# Side-chain swaps in a nanobody against a Sulfurihydrogenibium azorense protein

The target, annotated as the N-terminal region of initiation factor eIF-2B alpha subunit 1, may be a single domain: MQIKTHLKIDNSLSGYPLSIEEGKTATVKLITDQRMVADEKGLIHGGFIFSAADYCAMITVNHPNVVLGSSEVKFLKPLKLGQNAIFQSQVLSQEGKKVMVKVVGYIEDTNGQFFEGMFKCYILDKHVLE

The starting nanobody: QVQLQESGGGLVQAGGSLRLSCAASGRTDNLFAMGWFRQAPGKEREFVATVFWNNGYPVYADFVKGRFTLSRDNAKNMVYLQMNSLKPEDTAVYYCGAKDILRSADPDDFAHYWGQGTQVTVSS

A model of the two together, with the target as the first chain:
């Protein structure tokens, strides 16, 4: 499936797409590295976790003019340097240009769910900066 | 509202194989993940393998990669765990677990629904 949005994203910071079924589901893998660490104990900053989850939601909608309007998220467990995360999305509903996407995140080698989010996405008529 | 039924456990010699099955029934239209967990005596329940229902993407614990294979049959609402090269440390009760996309996560639960478990015993 061809990605049509967020084409300038740095996959090393916001995750690698593993699979996409446009308008339905996507899978993104976040590989942690030193740039994402928040403290000396190796805690991964939640901003990078959110970035990968949002990227997962954006490529699920996969429209050139998609934007995130709002989200509600839960950080359920910490992610540490050296762990990898898998984000899985599912479209829950679409009402015109509004697409509701649920994203869940798992720590790969433990299957510990550490993230859950609801992403309200909007498909605009033109790029948001225009 | 969802029932999970495991089968396929038993006694096997080290180096042997077993295939576990889990059938989901009831209100299954909102399941998004289904998989296997295990619990040895005196230890906490641990993740083994899970598959995402919509696209079949599998996730494995490191300690079972290369030995265990997870597969699914969506038409029958089944997941299977093929366990090869079994070791005595694989001895545990194996539980099928499933998650519902509409239910919120609980930090202390790996699944919203659980089976009753099936015993796997690997003898030397």
């Amino acid at each position: 499936m061809q990605i049509k949005t967020h084409l300038k994203i740095d996959n090393s910071l916001s995750g690698y797409p593993l699979s996409i079924e446009e308008g339905k589901t996507a899978t993104v893998k976040l590989i942690t590295d030193q740039r994402m660490v928040a403290d000396e104990k190796g805690l991964i900053h939640g901003g990078f976790i959110f970035s990968a989850a949002d990227y997962c939601a954006m490529i699920t909608v996969n429209h050139p003019n998609v934007v995130l309007g709002s989200s509600e998220v839960k950080f359920l467990k910490p992610l540490k340097l050296g762990q990898n995360a898998i984000f899985q999305s599912q479209v829950l509903s679409q009402e015109g240009k509004k697409v509701m996407v649920k994203v869940v995140g798992y720590i790969e080698d433990t299957n510990g769910q550490f993230f859950e989010g609801m992403f309200k996405c909007y498909i605009l008529d033109k790029h948001v900066l225009e | 509202q969802v029932q999970l039924q495991e089968s396929g456990g038993g006694l096997v010699q080290a180096g042997g194989s077993l295939r576990l099955s889990c059938a989901a029934s009831g209100r299954t239209d909102n399941l998004f993940a289904m998989g296997w967990f295990r619990q040895a005596p005196g230890k906490e329940r641990e993740f083994v393998a899970t598959v995402f229902w919509n696209n079949g993407y599998p996730v494995y614990a490191d300690f079972v990669k290369g030995r265990f294979t997870l597969s699914r049959d969506n038409a029958k609402n089944m997941v299977y765990l093929q366990m090869n090269s079994l070791k005595p440390e694989d001895t545990a009760v194996y539980y099928c677990g499933a998650k519902d996309i509409l239910r919120s996560a609980d930090p202390d639960d790996f699944a919203h629904y659980w089976g009753q478990g099936t015993q796997v015993t690997v003898s030397s």

The target's site spans strands, including L18, T25, I86, Q88, Q90, K102, V104 and Y106, and loops, including L76, K77 and E108 to Q113. Numbering is sequential along each chain, with no antibody scheme. Every structure and binding effect here is a computed prediction, and none has been measured. Each variant is compared with its parent, the best design so far.

## F52G and Y57A

In the binder's CDR2, F52 rests against target I86, Q88 and Y106, and Y57 against L18 and I86. What is the predicted effect of F52G with Y57A on binding?

Negative, so the parent stays. The variant has no reliable placement on the target. Removing both rings probably empties a hydrophobic patch, though their shares cannot be separated.

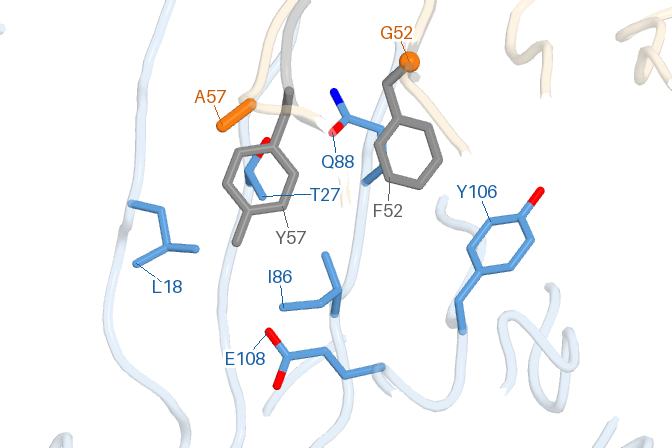
F52G and Y57A, laid onto the parent's pose near target L18, I86, Q88 and Y106, with old side chains gray, new ones orange and target residues blue. Each close-up shows one of several predicted models, with close polar atoms joined by dashes; the text goes by what most predictions agree on, which may be fewer bonds.

## T50E and F52L

Binder T50, also in CDR2, hydrogen-bonds to target N111, while F52 covers I86, Q88 and Y106. How would you describe the modelled impact of T50E with F52L?

Negative, most likely, and neither is kept. The binding mode becomes uncertain. Glutamate may be hard to accommodate, or leucine may cover too little of the strands.

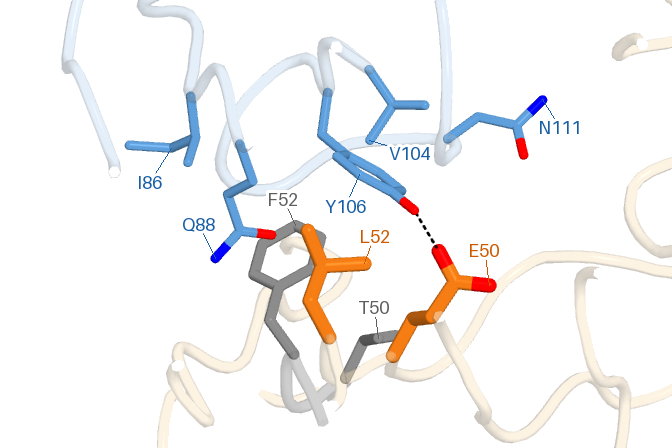
T50E and F52L near target I86, Q88, Y106 and N111.

## I101R

In CDR3, I101 lies against target Q90 and K102, with a backbone hydrogen bond to K102. Is the binder with I101R predicted to be weaker or stronger?

Much weaker, and the swap is dropped. No dependable complex emerges. Arginine plausibly replaces compact nonpolar packing with a positive charge beside the target's lysine.

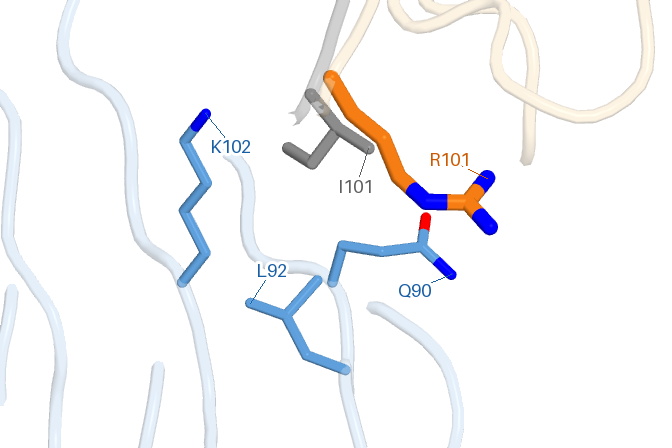
I101R beside target Q90, L92 and K102.

## N54L and K99M

N54 in CDR2 touches target T25. K99 in CDR3 leans on target Y106 and hydrogen-bonds to Q113. What is the expected outcome of N54L with K99M?

Probably greatly improved binding, and this variant becomes the parent. L54 reaches target Q90 as well as T25, while M99 touches Q113 without the hydrogen bond. Binder F32 gains Q90 and I101 gains L92, though F110 leaves G112. Broader nonpolar packing or removal of a charge could explain the gain, and neither swap can be credited alone.

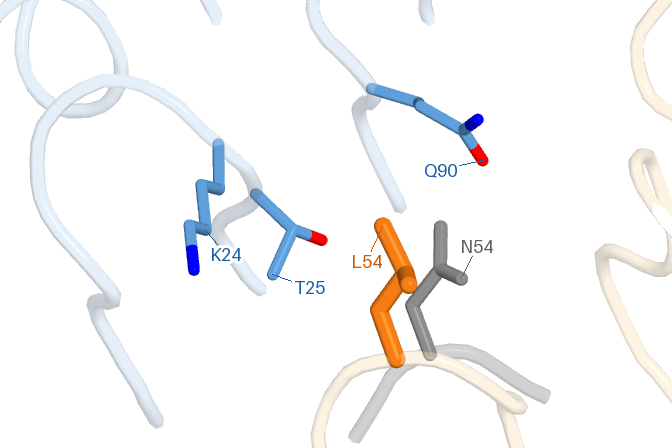
N54L near target K24, T25 and Q90.

## F110Y

F110 in CDR3 only grazes target T110, N111 and Q113. Does F110Y give the target a stronger predicted partner than the parent?

No, a weaker one, so phenylalanine stays. Tyrosine reaches target G112, but its hydroxyl shows no hydrogen bond, perhaps losing water without gaining a partner.

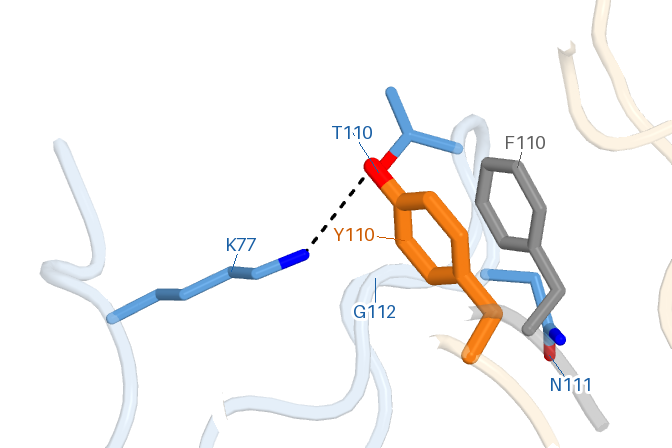
F110Y near target K77, T110, N111 and G112.

## R103I

R103 in CDR3 hydrogen-bonds through its backbone to target K102. What is the computed effect of R103I?

Neutral, and the parent is retained. Isoleucine makes the same backbone bond, which suggests that this side chain contributes little.

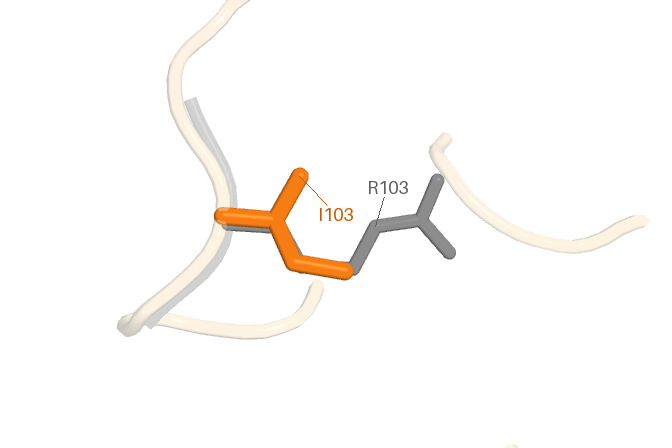
R103I, with no target residue near enough to draw.

## F32M and Y57L

F32 in CDR1 spreads over target Q88, Q90, V104 and Y106, and binder Y57 now meets L18 and T27. What impact would you predict for F32M with Y57L?

Strongly negative, most likely, and both are discarded. The nanobody no longer settles convincingly on the target. Both replacements are hydrophobic, so flat aromatic shape may matter at one position or both.

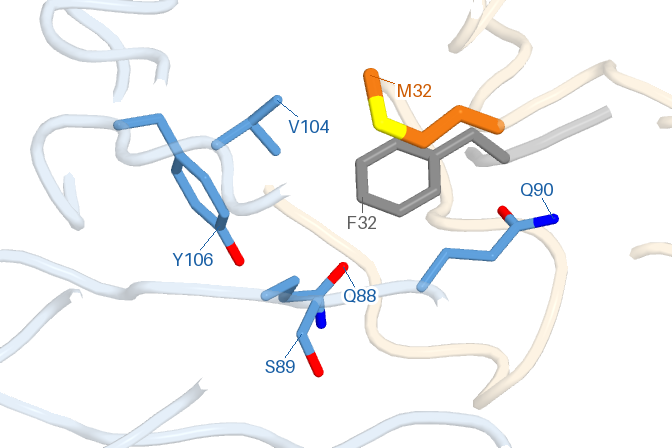
F32M near target Q88, Q90, V104 and Y106.

## M99Q

Binder M99 rests against target Q113. Should we expect weaker or stronger binding with M99Q?

Stronger, and Q99 joins the parent. Glutamine both touches and hydrogen-bonds to target Y106, while binder N55 gains contact with E21. An amide probably suits this polar spot by offering hydrogen bonds with methionine's reach and without lysine's charge.

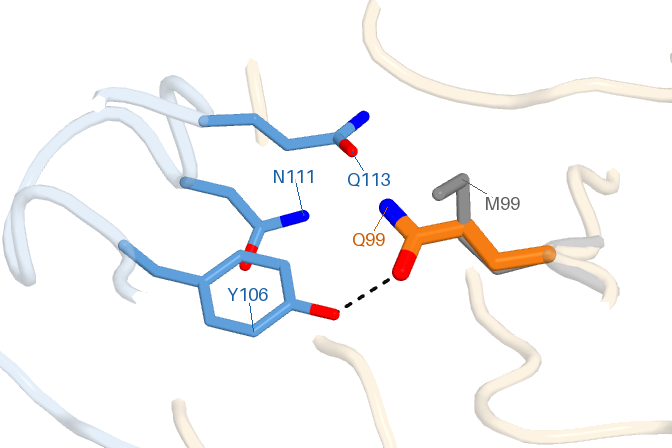
M99Q among target Y106, N111 and Q113.

## A105G

A105 in CDR3 touches target Q113 and E116 and bonds to E116 through its backbone. What binding outcome is expected from A105G?

Probably diminished binding, so alanine stays. The backbone bond survives, and binder S104 adds a hydrogen bond to E116. However, the methyl's packing disappears, binder D109 and F110 lose backbone bonds to Q113, and N55 leaves E21. Glycine may make the loop too flexible.

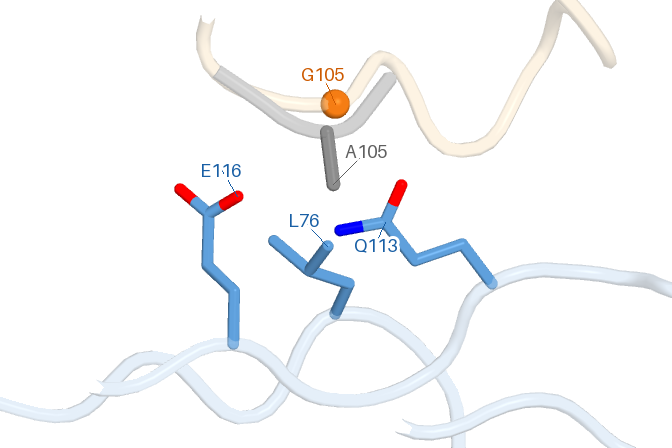
A105G near target L76, Q113 and E116.

## L54F

Binder L54 sits against target T25 and Q90. Would L54F make a stronger partner in the prediction?

No, a weaker one, and leucine is kept. The ring touches the same residues, while neighboring binder N55 loses target E21. Extra bulk may nudge CDR2, but the contacts explain little.

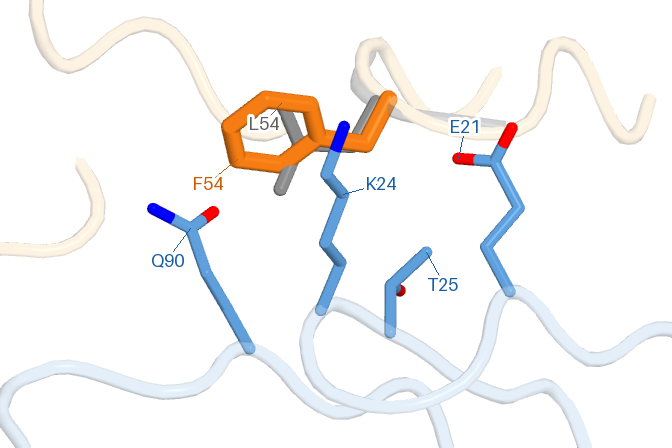
L54F near target E21, K24, T25 and Q90.

## F32M

In this parent, F32 contacts target Q88, S89, Q90, V104 and Y106. What is the predicted effect of F32M alone?

Negative, and heavily so, leaving the parent unchanged. Methionine holds only Q88 and V104. Binder Y57 gains I86, but N55 loses E21 and A105 loses its packing against Q113 and E116. A flexible chain apparently cannot span the strands as the ring does, which could also account for the earlier result with Y57L.

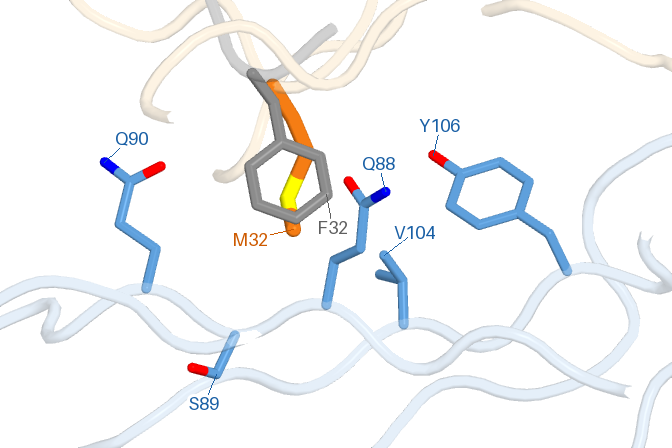
F32M beside target Q88, S89, Q90, V104 and Y106.

## Y57F

Binder Y57 lies against target L18 and T27. How would you describe the modelled impact of Y57F?

Positive, most likely, and the swap is carried forward. Phenylalanine keeps those contacts, and binder N55 gains hydrogen bonds to target S19 and Q88. The ring seems to be the useful part, and shedding the hydroxyl may let CDR2 seat better.

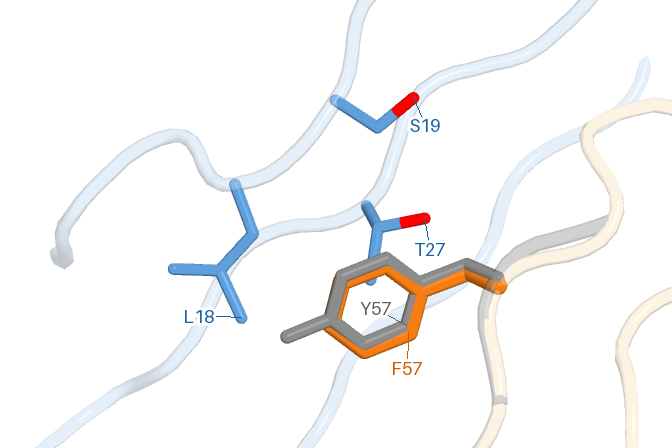
Y57F near target L18, S19 and T27.

## P107D

P107 in CDR3 nestles against target L76 and K77, with a backbone hydrogen bond to K77. Is predicted binding weaker or stronger with P107D?

Far weaker, so proline remains. Aspartate merely brushes L76 and forms no salt bridge with K77. Binder T50 gains a bond to N111 and F110 reaches Y106, but F37 loses N111, F47 loses D109 and F52 loses I86. Proline probably supplies both a nonpolar surface and a constraint on the loop's shape.

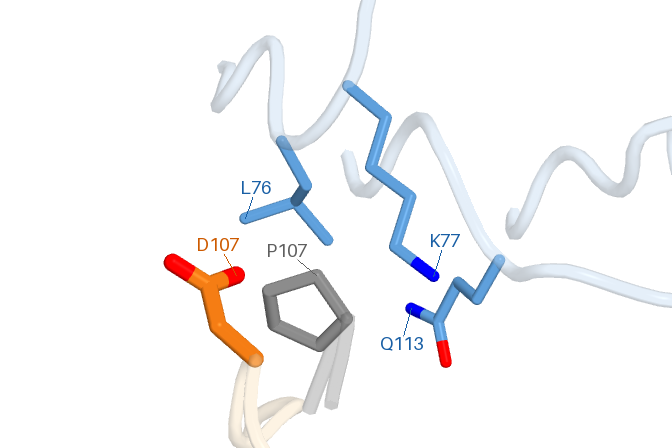
P107D near target L76, K77 and Q113.

## F32T and Q99V

Binder F32 covers target Q88, Q90, V104 and Y106, while Q99 hydrogen-bonds to Y106 and Q113. What is the expected result of F32T with Q99V?

Probably diminished binding, and neither is adopted. Threonine trades the ring's packing for a hydrogen bond to Q90, and valine hardly reaches Y106 or Q113. Binder F110 gains G112, but N55 loses its bonds to S19 and Q88, and D109 its bond to Q113. Both replacements may be too short, though neither is tested alone.

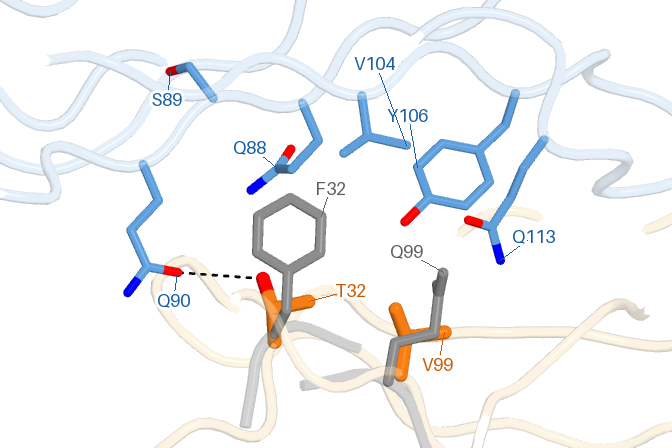
F32T and Q99V near target Q88, Q90, V104, Y106 and Q113.

## F32G

The parent's F32 still lies across target Q88, Q90, V104 and Y106. Does F32G give the target a stronger predicted partner?

No, a much weaker one, and the parent stands. Glycine makes no lasting target contact. Binder F37 also loses N111, and N55 loses S19 and E21, suggesting that the ring steadies the wider interface.

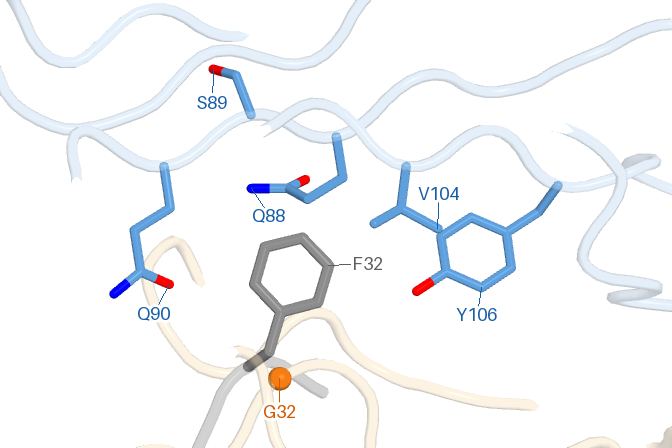
F32G near target Q88, S89, Q90, V104 and Y106.

## What this target wants from a binder

The best design carries N54L, Y57F and K99Q. It is predicted to bind far better than the start, with a confidently modelled interface: QVQLQESGGGLVQAGGSLRLSCAASGRTDNLFAMGWFRQAPGKEREFVATVFWLNGFPVYADFVKGRFTLSRDNAKNMVYLQMNSLKPEDTAVYYCGAQDILRSADPDDFAHYWGQGTQVTVSS

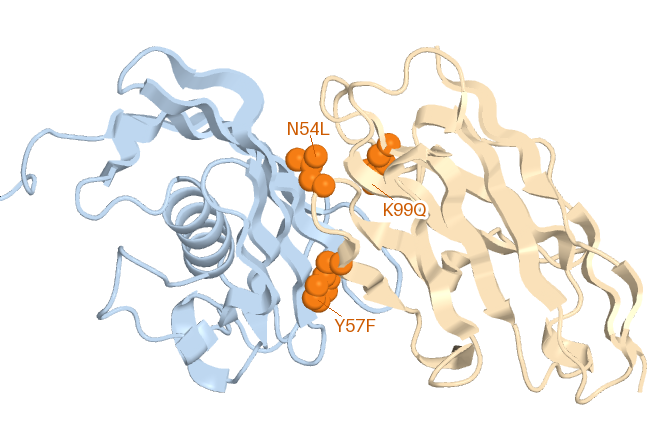
The final complex, with the target pale blue, the binder pale orange and side chains that differ from the start as orange spheres.

Across the target's strands, the predictions favor aromatic rings: binder F32 over Q88, Q90, V104 and Y106, and F57 against L18 and T27. F52 also appears useful, though it changes only alongside other swaps. Leucine is preferred to phenylalanine at binder position 54, and I101 supplies nonpolar contact with target L92 and K102.

For polar contacts, the predictions favor glutamine at binder position 99, bonding to target Y106 and Q113. Binder N55, never swapped, bonds to S19, T27 and Q88. Along the target's loops, binder A105 and P107 appear to hold CDR3 in place, with framework F37 and F47 meeting N111. Position 103 tolerates isoleucine, probably because its contact uses the backbone.

The predictions argue against giving up the ring at binder position 32, placing arginine at 101 or aspartate at 107, loosening 105 with glycine, and carrying a ring hydroxyl at 57 or 110.